Q: What are the two proteins, and how does the starting design sit?

A: The target is an ASCH domain-containing protein, possibly just one domain of it, and the binder is a 113-residue nanobody. All structures and binding effects here come from computation, with no experimental measurements behind them.

Q: Here are the sequences, each numbered sequentially along its chain rather than by an antibody scheme. Which residues meet?

Target: MKYKVGDVVLVETFAGPKVHVRLKKRILKPKNGWGADGWDAQLIYKKEVDTLRKNGVPYKKDTKPVVFVFDWHIIKRKR

Starting nanobody: QVQLVESGGGLVQPGRSLRLSCAASGYILSNSETAWYRQAPGKQRELVASILVSGNTHYADSVKGRFTISRDNGKNTVYLQMNSLKPEDTAVYYCNVYGSGYWGQGTQVTVSS

The two are predicted to dock like this:
């Protein structure tokens, strides 16, 4: 298994900026359902949250939100 | 206001090719991930392919090796090249800009003898 809960990964967000997240929960696509496999993942670095806010993502200042990422958004494990 | 218009669908024989286009107005497609979805009668909508801002692509297993998603930034258009079409590919095809909630009206692809 390539990734697991707790891993810190670099992802490309849908808006373009690449950010680091900690994987929190594996989310599997429903059989014959909408969507695709991915993760609930928590943003780690304040500077990257600020970058996303500047790109129009409406996160509250000084928070580290949990976001959904598709498997194909993951570029590499940080550690 | 964002509008997405799909085109290029049609009736074709198995083994043939079609190229779908998704033209956008009111939004620059290179600023967000764009995806193609399809919905066959009696089934839920499914992801077919997506293209990220970086240009990286992703495909559903059922279409890998046969379909190619691409983007022409000069024309503000995303394409789906569909080769080696099968009856199972029969569906209405939709494009979507991720996170926008905007969908086109779809273009019908029918693959039949």
């Amino acid at each position: 298994m390539k990734y697991k809960v707790g891993d810190v990964v670099l992802v490309e967000t849908f808006a373009g900026p690449k950010v680091h997240v900690r994987l929190k929960k594996r989310i599997l696509k429903p059989k014959n359902g909408w969507g695709a496999d991915g993760w609930d993942a928590q943003l780690i670095y304040k500077k990257e949250v600020d970058t996303l806010r500047k790109n129009g993502v409406p996160y509250k200042k000084d928070t580290k939100p949990v976001v959904f990422v598709f498997d194909w958004h993951i570029i590499k494990r940080k550690r | 206001q964002v509008q997405l218009v799909e085109s290029g669908g049609g009736l074709v024989q198995p083994g043939r090719s079609l190229r779908l286009s998704c033209a956008a107005s009111g939004y620059i497609l290179s600023n967000s991930e764009t995806a193609w979805y399809r919905q066959a009668p009696g089934k839920q909508r499914e992801l077919v392919a997506s293209i990220l801002v970086s240009g990286n692509t992703h495909y559903a297993d059922s279409v890998k090796g046969r379909f190619t998603i691409s983007r022409d930034n000069g024309k503000n258009t995303v394409y789906l090249q569909m080769n080696s079409l099968k009856p199972e590919d029969t569906a209405v095809y939709y494009c979507n800009v991720y996170g926008s909630g905007y969908w086109g009206q779809g273009t019908q692809v029918t693959v039949s003898s």

A: In the nanobody's CDR1, Ser32 and Glu33 hydrogen-bond to the backbone of target Phe14. Glu33 also lies against Phe14 and His73 and hydrogen-bonds to Trp72 and His73, both in a target helix. CDR2 meets the target's strand residues Glu12 and Gly16, as well as Trp72. Framework residues Tyr37 and Leu47 rest on target Trp34 and Trp72 respectively, and Tyr98 of CDR3 sits against target Phe14 and Phe70.

Q: The nanobody's Ser54, in CDR2, hydrogen-bonds to target Glu12 through both backbone and side chain. What does S54I do?

A: It ranks far worse than the starting design and has no reliable pose. Isoleucine cannot replace the hydroxyl's hydrogen bond, and it probably puts a greasy group beside the carboxylate.

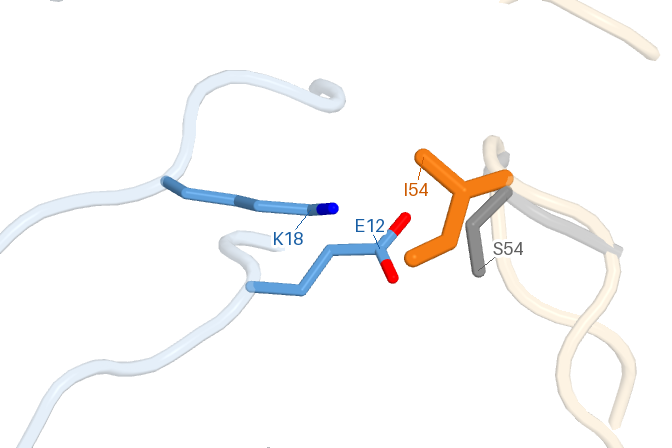
S54I is laid onto the earlier pose near target Glu12 and Lys18, with the old side chain gray, the new one orange and target residues blue. Throughout, dashed lines are the polar contacts of just the one model drawn; the text follows the consensus of the predictions, so the two can differ.

Q: Next door, Val53 lies against target Gly16. How does V53A fare?

A: It comes out behind in the prediction, without a dependable placement. Glycine leaves the target's backbone exposed, and alanine may be too short to cover it.

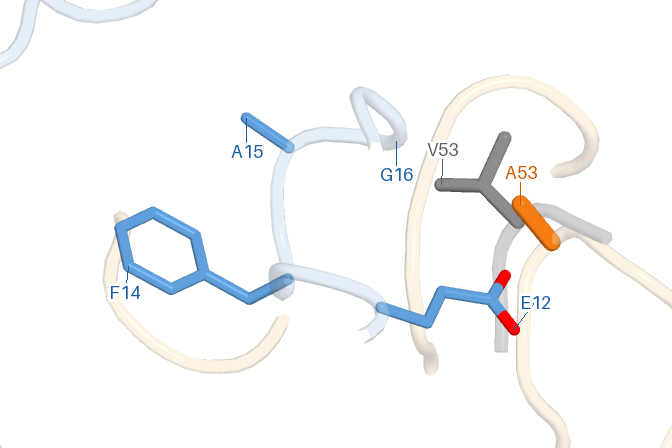
V53A is shown with target Glu12, Phe14, Ala15 and Gly16.

Q: And V53T, which keeps a branched side chain at the Gly16 contact?

A: This variant ranks far worse, and its pose is uncertain. Threonine is shaped much like valine, so the likely problem is a hydroxyl where a methyl suits the surface.

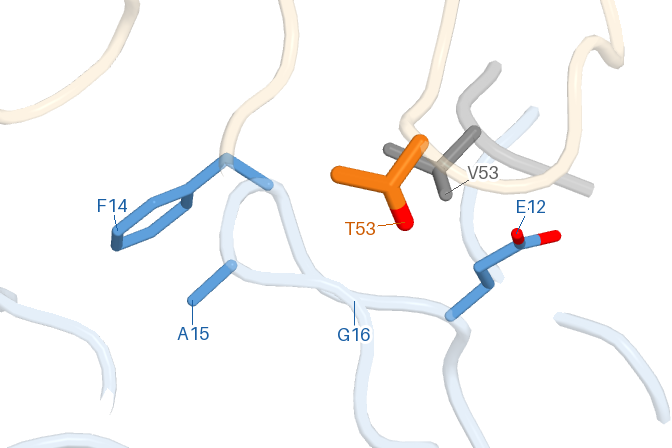
V53T appears beside target Glu12, Phe14, Ala15 and Gly16.

Q: Ser50 of CDR2 only grazes target Trp72. What happens with S50V?

A: The prediction puts it far behind and settles on no clear binding mode. Valine may crowd a tight spot, and it removes a hydroxyl that could pair with the tryptophan.

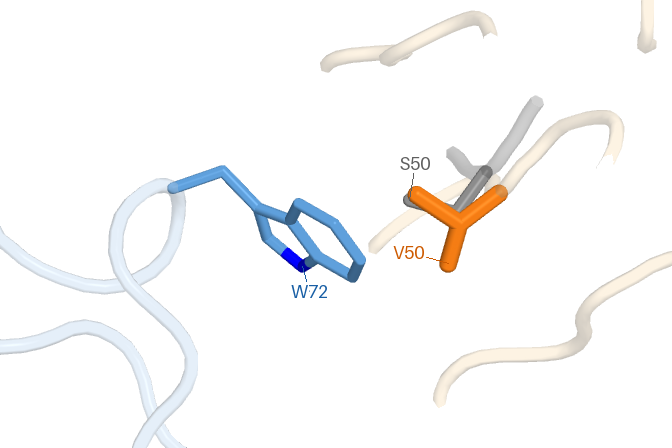
S50V is shown next to target Trp72.

Q: Leu52, in the same loop, rests against target Glu12. What about L52V?

A: It ranks far worse, with no trustworthy pose. Both residues are hydrophobic, but valine is shorter and branches nearer the backbone, so it probably cannot reach the same surface.

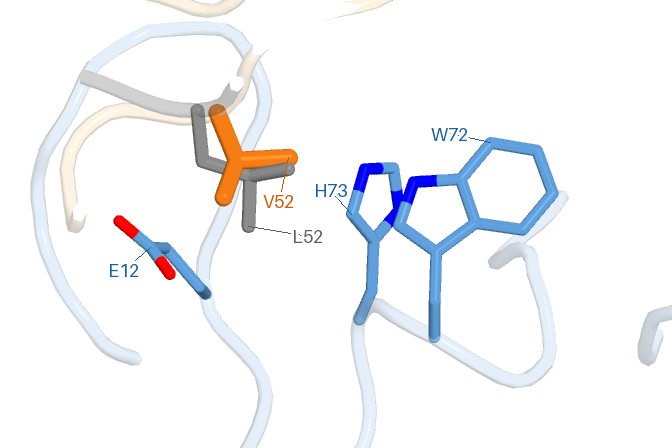
L52V is drawn with target Glu12, Trp72 and His73.

Q: How does V53H do, placing a ring where valine meets target Gly16?

A: Histidine ranks worse than the parent sequence, which is still the starting design. Its placement is unresolved, but a larger, polar ring plausibly fits this patch less well than a compact hydrocarbon.

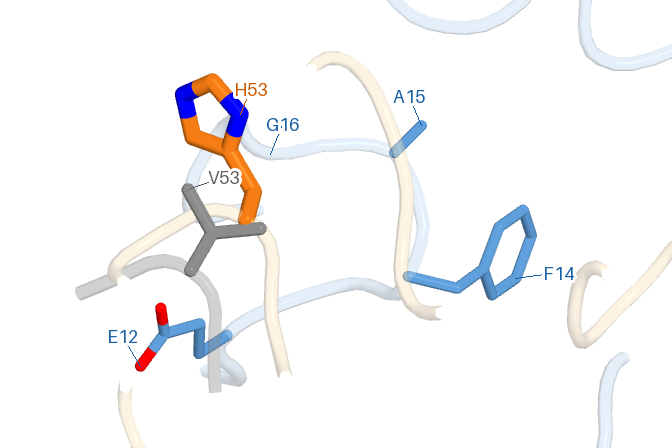
V53H is shown among target Glu12, Phe14, Ala15 and Gly16.

Q: His58 of CDR2 leans on target Trp72. What is the result of H58N?

A: The variant comes out far behind, and the complex cannot be modelled with confidence. Asparagine offers similar hydrogen-bonding groups but no ring, which suggests that ring contact with the tryptophan matters.

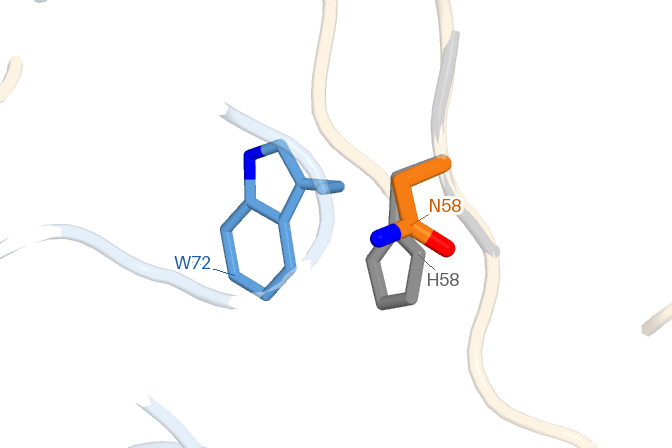
H58N is laid onto the earlier pose beside target Trp72.

Q: Ser100 in CDR3 has no consistent contact with the target. What does S100T do?

A: It ranks better and becomes the parent sequence. Threonine makes no consistent contact either, so the interface does not explain the gain. An effect on the loop's shape is possible.

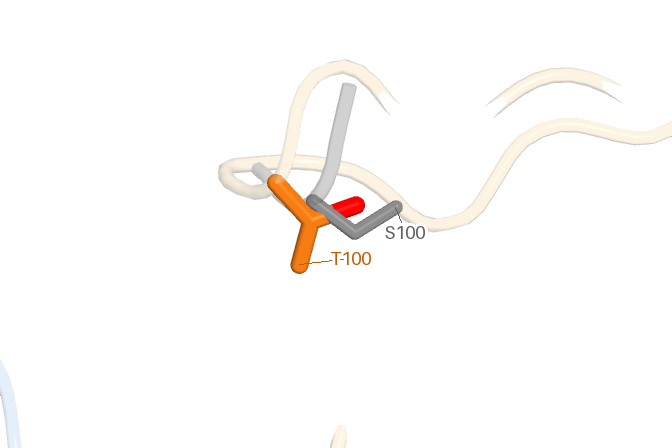
S100T is shown with no target residue close enough to draw.

Q: On that background, what about S54G, at the serine that hydrogen-bonds to target Glu12?

A: Glycine ranks far worse and yields no reliable pose. Since both a larger and a smaller residue fall behind, their shared lack of a hydroxyl for Glu12 is the simplest explanation.

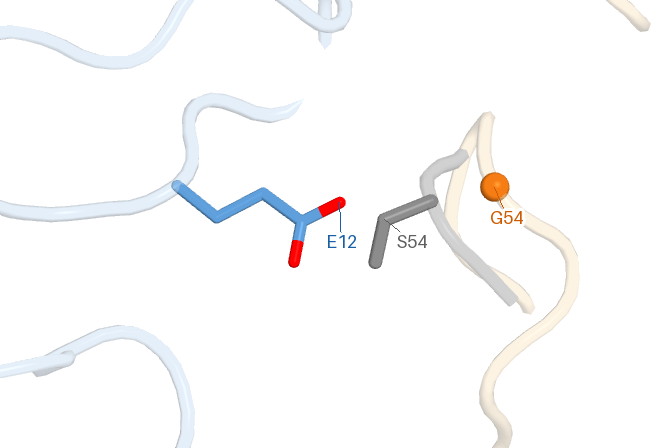
S54G appears next to target Glu12.

Q: Tyr98 in CDR3 lies against target Phe14 and Phe70. How does Y98S fare?

A: It comes out ahead in the prediction and is carried forward with S100T. Ser98 touches only Phe14, while the nanobody's Glu33 loses its hydrogen bond to Trp72 and Ser50 stops packing against that ring. However, the framework gains: Tyr37 hydrogen-bonds to the backbone of target Trp34, and Leu47 meets target Gly35 through packing and a backbone-to-backbone hydrogen bond. Removing the bulky ring may let the framework settle against this target loop.

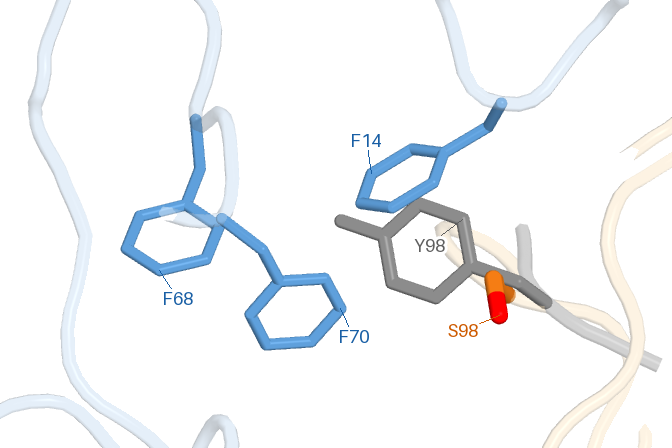
Y98S is shown with target Phe14, Phe68 and Phe70.

Q: The new Ser98 touches target Phe14. What happens with S98D?

A: It ranks worse than the serine version. Aspartate still touches Phe14, so the contacts offer no clear reason, though a negative charge may be costly among aromatic rings.

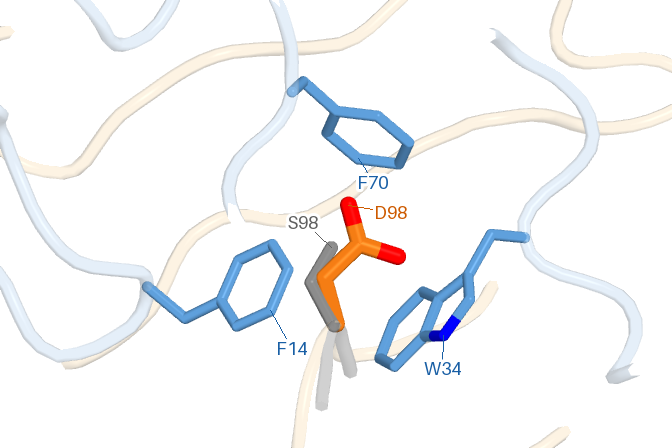
S98D is drawn with target Phe14, Trp34 and Phe70.

Q: Its CDR3 neighbor Gly99 just brushes target Phe14 and Trp34. What about G99I?

A: That variant falls behind the parent sequence. Ile99 lies against target Ala15 and Val57, and the nanobody's Ser32 loses its hydrogen bond to the Phe14 backbone. The branched side chain seems to point away from the aromatic residues, toward a less rewarding surface.

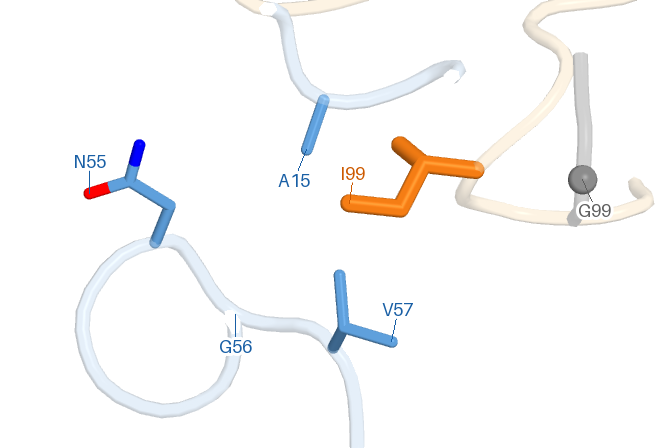
G99I is shown with the old binder laid onto the new pose, near target Ala15, Asn55, Gly56 and Val57.

Q: What does H58S do, at the histidine resting on target Trp72?

A: Serine ranks far worse, leaving the pose in doubt. Like asparagine, it is polar and ringless, which supports the idea that Trp72 favors a broad, flat partner.

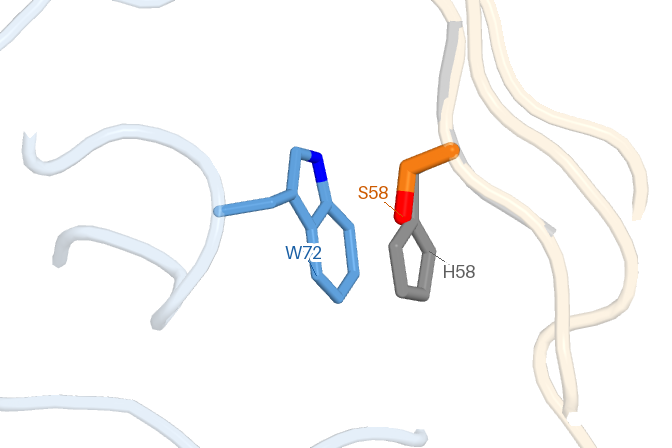
H58S is laid onto the earlier pose next to target Trp72.

Q: In the current parent sequence, Ser50 hydrogen-bonds to target Trp72. How does S50T compare?

A: It comes out behind. Thr50 presses against Trp72 without the hydrogen bond, and the framework loses both the Tyr37 bond to the Trp34 backbone and Leu47's contacts with Gly35. The extra methyl may nudge the nanobody out of its close fit.

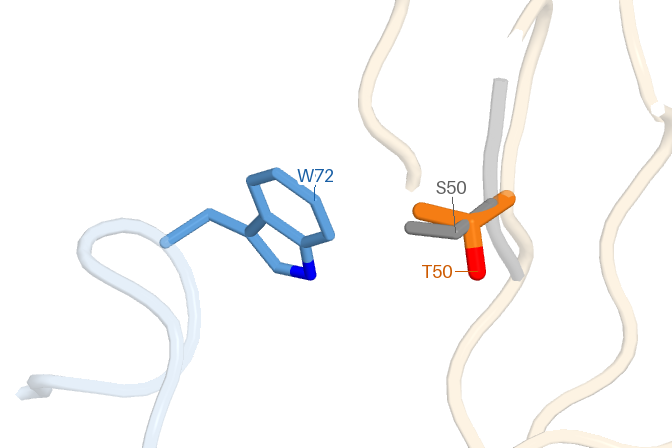
S50T is shown beside target Trp72.

Q: Val53 now has a backbone hydrogen bond to target Glu12 along with its Gly16 contact. What about V53P?

A: The prediction ranks it far worse and gives no dependable pose. Proline has no backbone NH to donate and restricts the loop's shape, either of which could disrupt the hold on Glu12.

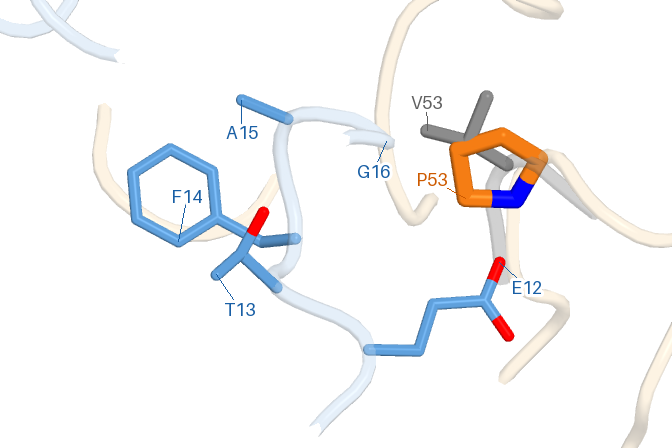
V53P is drawn with target Glu12, Thr13, Phe14, Ala15 and Gly16.

Q: And S50D, which puts a carboxylate in place of the hydroxyl bonded to target Trp72?

A: It ranks worse. Asp50 both hydrogen-bonds to Trp72 and packs against it, but the nanobody's Leu47 loses its backbone bond to target Gly35. Valine, threonine and aspartate are all larger than serine, so limited space would account for all three results.

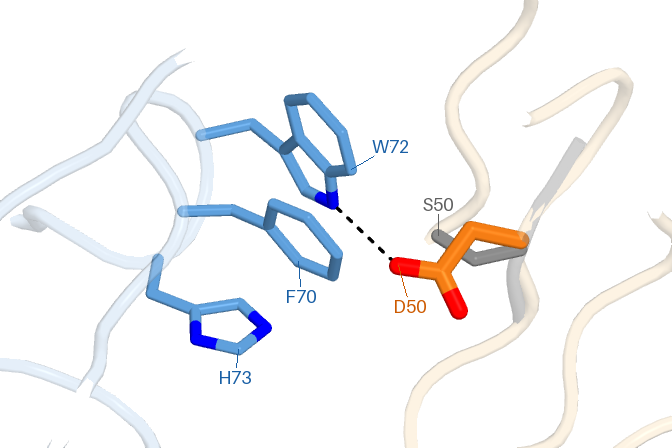
S50D appears with target Phe70, Trp72 and His73.

Q: What does G99F do, at the glycine that only skims target Phe14 and Trp34?

A: It comes out far ahead in the prediction and joins the parent sequence. Phe99 nestles among target Phe14, Trp34, Phe68, Phe70 and His73, and the nanobody's Glu33 regains its hydrogen bond to Trp72. Ser32 loses its bond to the Phe14 backbone, and Ser98 no longer touches Phe14. A flat ring appears to fill an aromatic pocket that isoleucine misses, outweighing those losses.

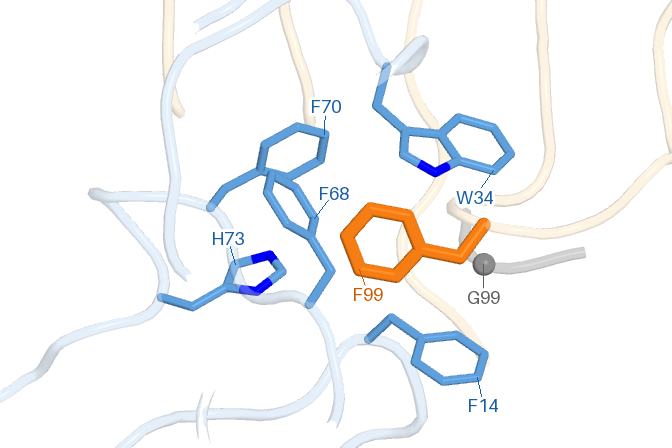
G99F is shown with target Phe14, Trp34, Phe68, Phe70 and His73.

Q: Asn96 in CDR3 makes only glancing contact with target Trp34. How does N96E fare?

A: It ranks far worse and is not kept. Glu96 and the nanobody's Trp103 both pack against Trp34, but Tyr37 loses its bond to the Trp34 backbone, and Leu47 loses its bond to Gly35 and its contact with Phe70. The longer, charged side chain probably shifts this target loop relative to the framework.

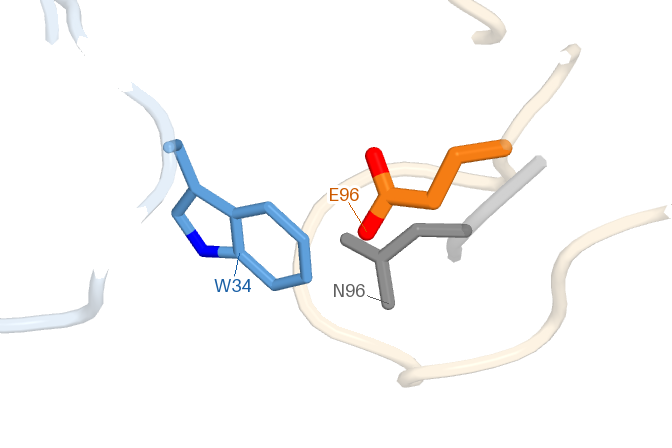
N96E is shown beside target Trp34.

Q: Which design is best overall?

A: The one combining Y98S, G99F and S100T, all in CDR3. It ranks far better than the starting design, and its interface is predicted with confidence.

Final nanobody: QVQLVESGGGLVQPGRSLRLSCAASGYILSNSETAWYRQAPGKQRELVASILVSGNTHYADSVKGRFTISRDNGKNTVYLQMNSLKPEDTAVYYCNVSFTGYWGQGTQVTVSS

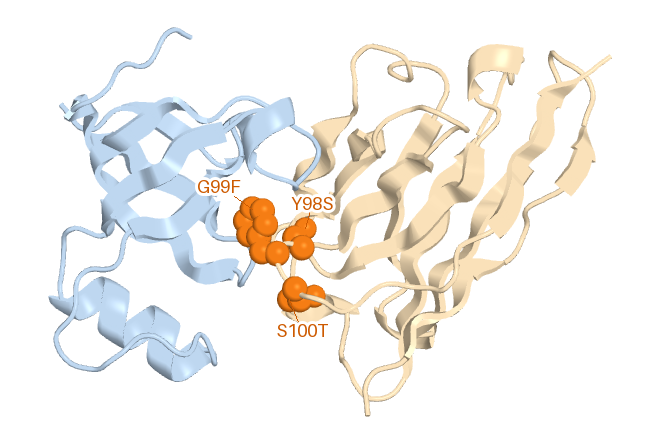
The whole final complex shows the target in pale blue, the binder in pale orange and the side chains that differ from the start as orange spheres.

Q: What does this target want from a binder?

A: The predictions favor an aromatic ring at nanobody position 99, reaching the pocket of target Phe14, Trp34, Phe68, Phe70 and His73. Beside it, small, neutral serine at 98 does better than tyrosine or aspartate, and threonine is preferred at 100 for reasons the contacts leave open.

In CDR2 they favor the starting residues: a hydroxyl at 54 for target Glu12, a compact hydrophobic side chain with a free backbone NH at 53, leucine's reach at 52, and both a small serine at 50 and a ring at 58 for target Trp72.

The nanobody's Glu33 bonds to target Phe14, Trp72 and His73, while Tyr37 and Leu47 hold the target loop at Trp34 and Gly35. No variant changes these three, so their importance is inferred from contacts alone.

The changes to avoid are extra bulk at 50, an acidic residue at 96 or 98, isoleucine at 99, and anything that weakens CDR2's hold on Glu12 and Trp72. Added packing does not appear to pay when it costs the framework its hydrogen bonds to the target's backbone.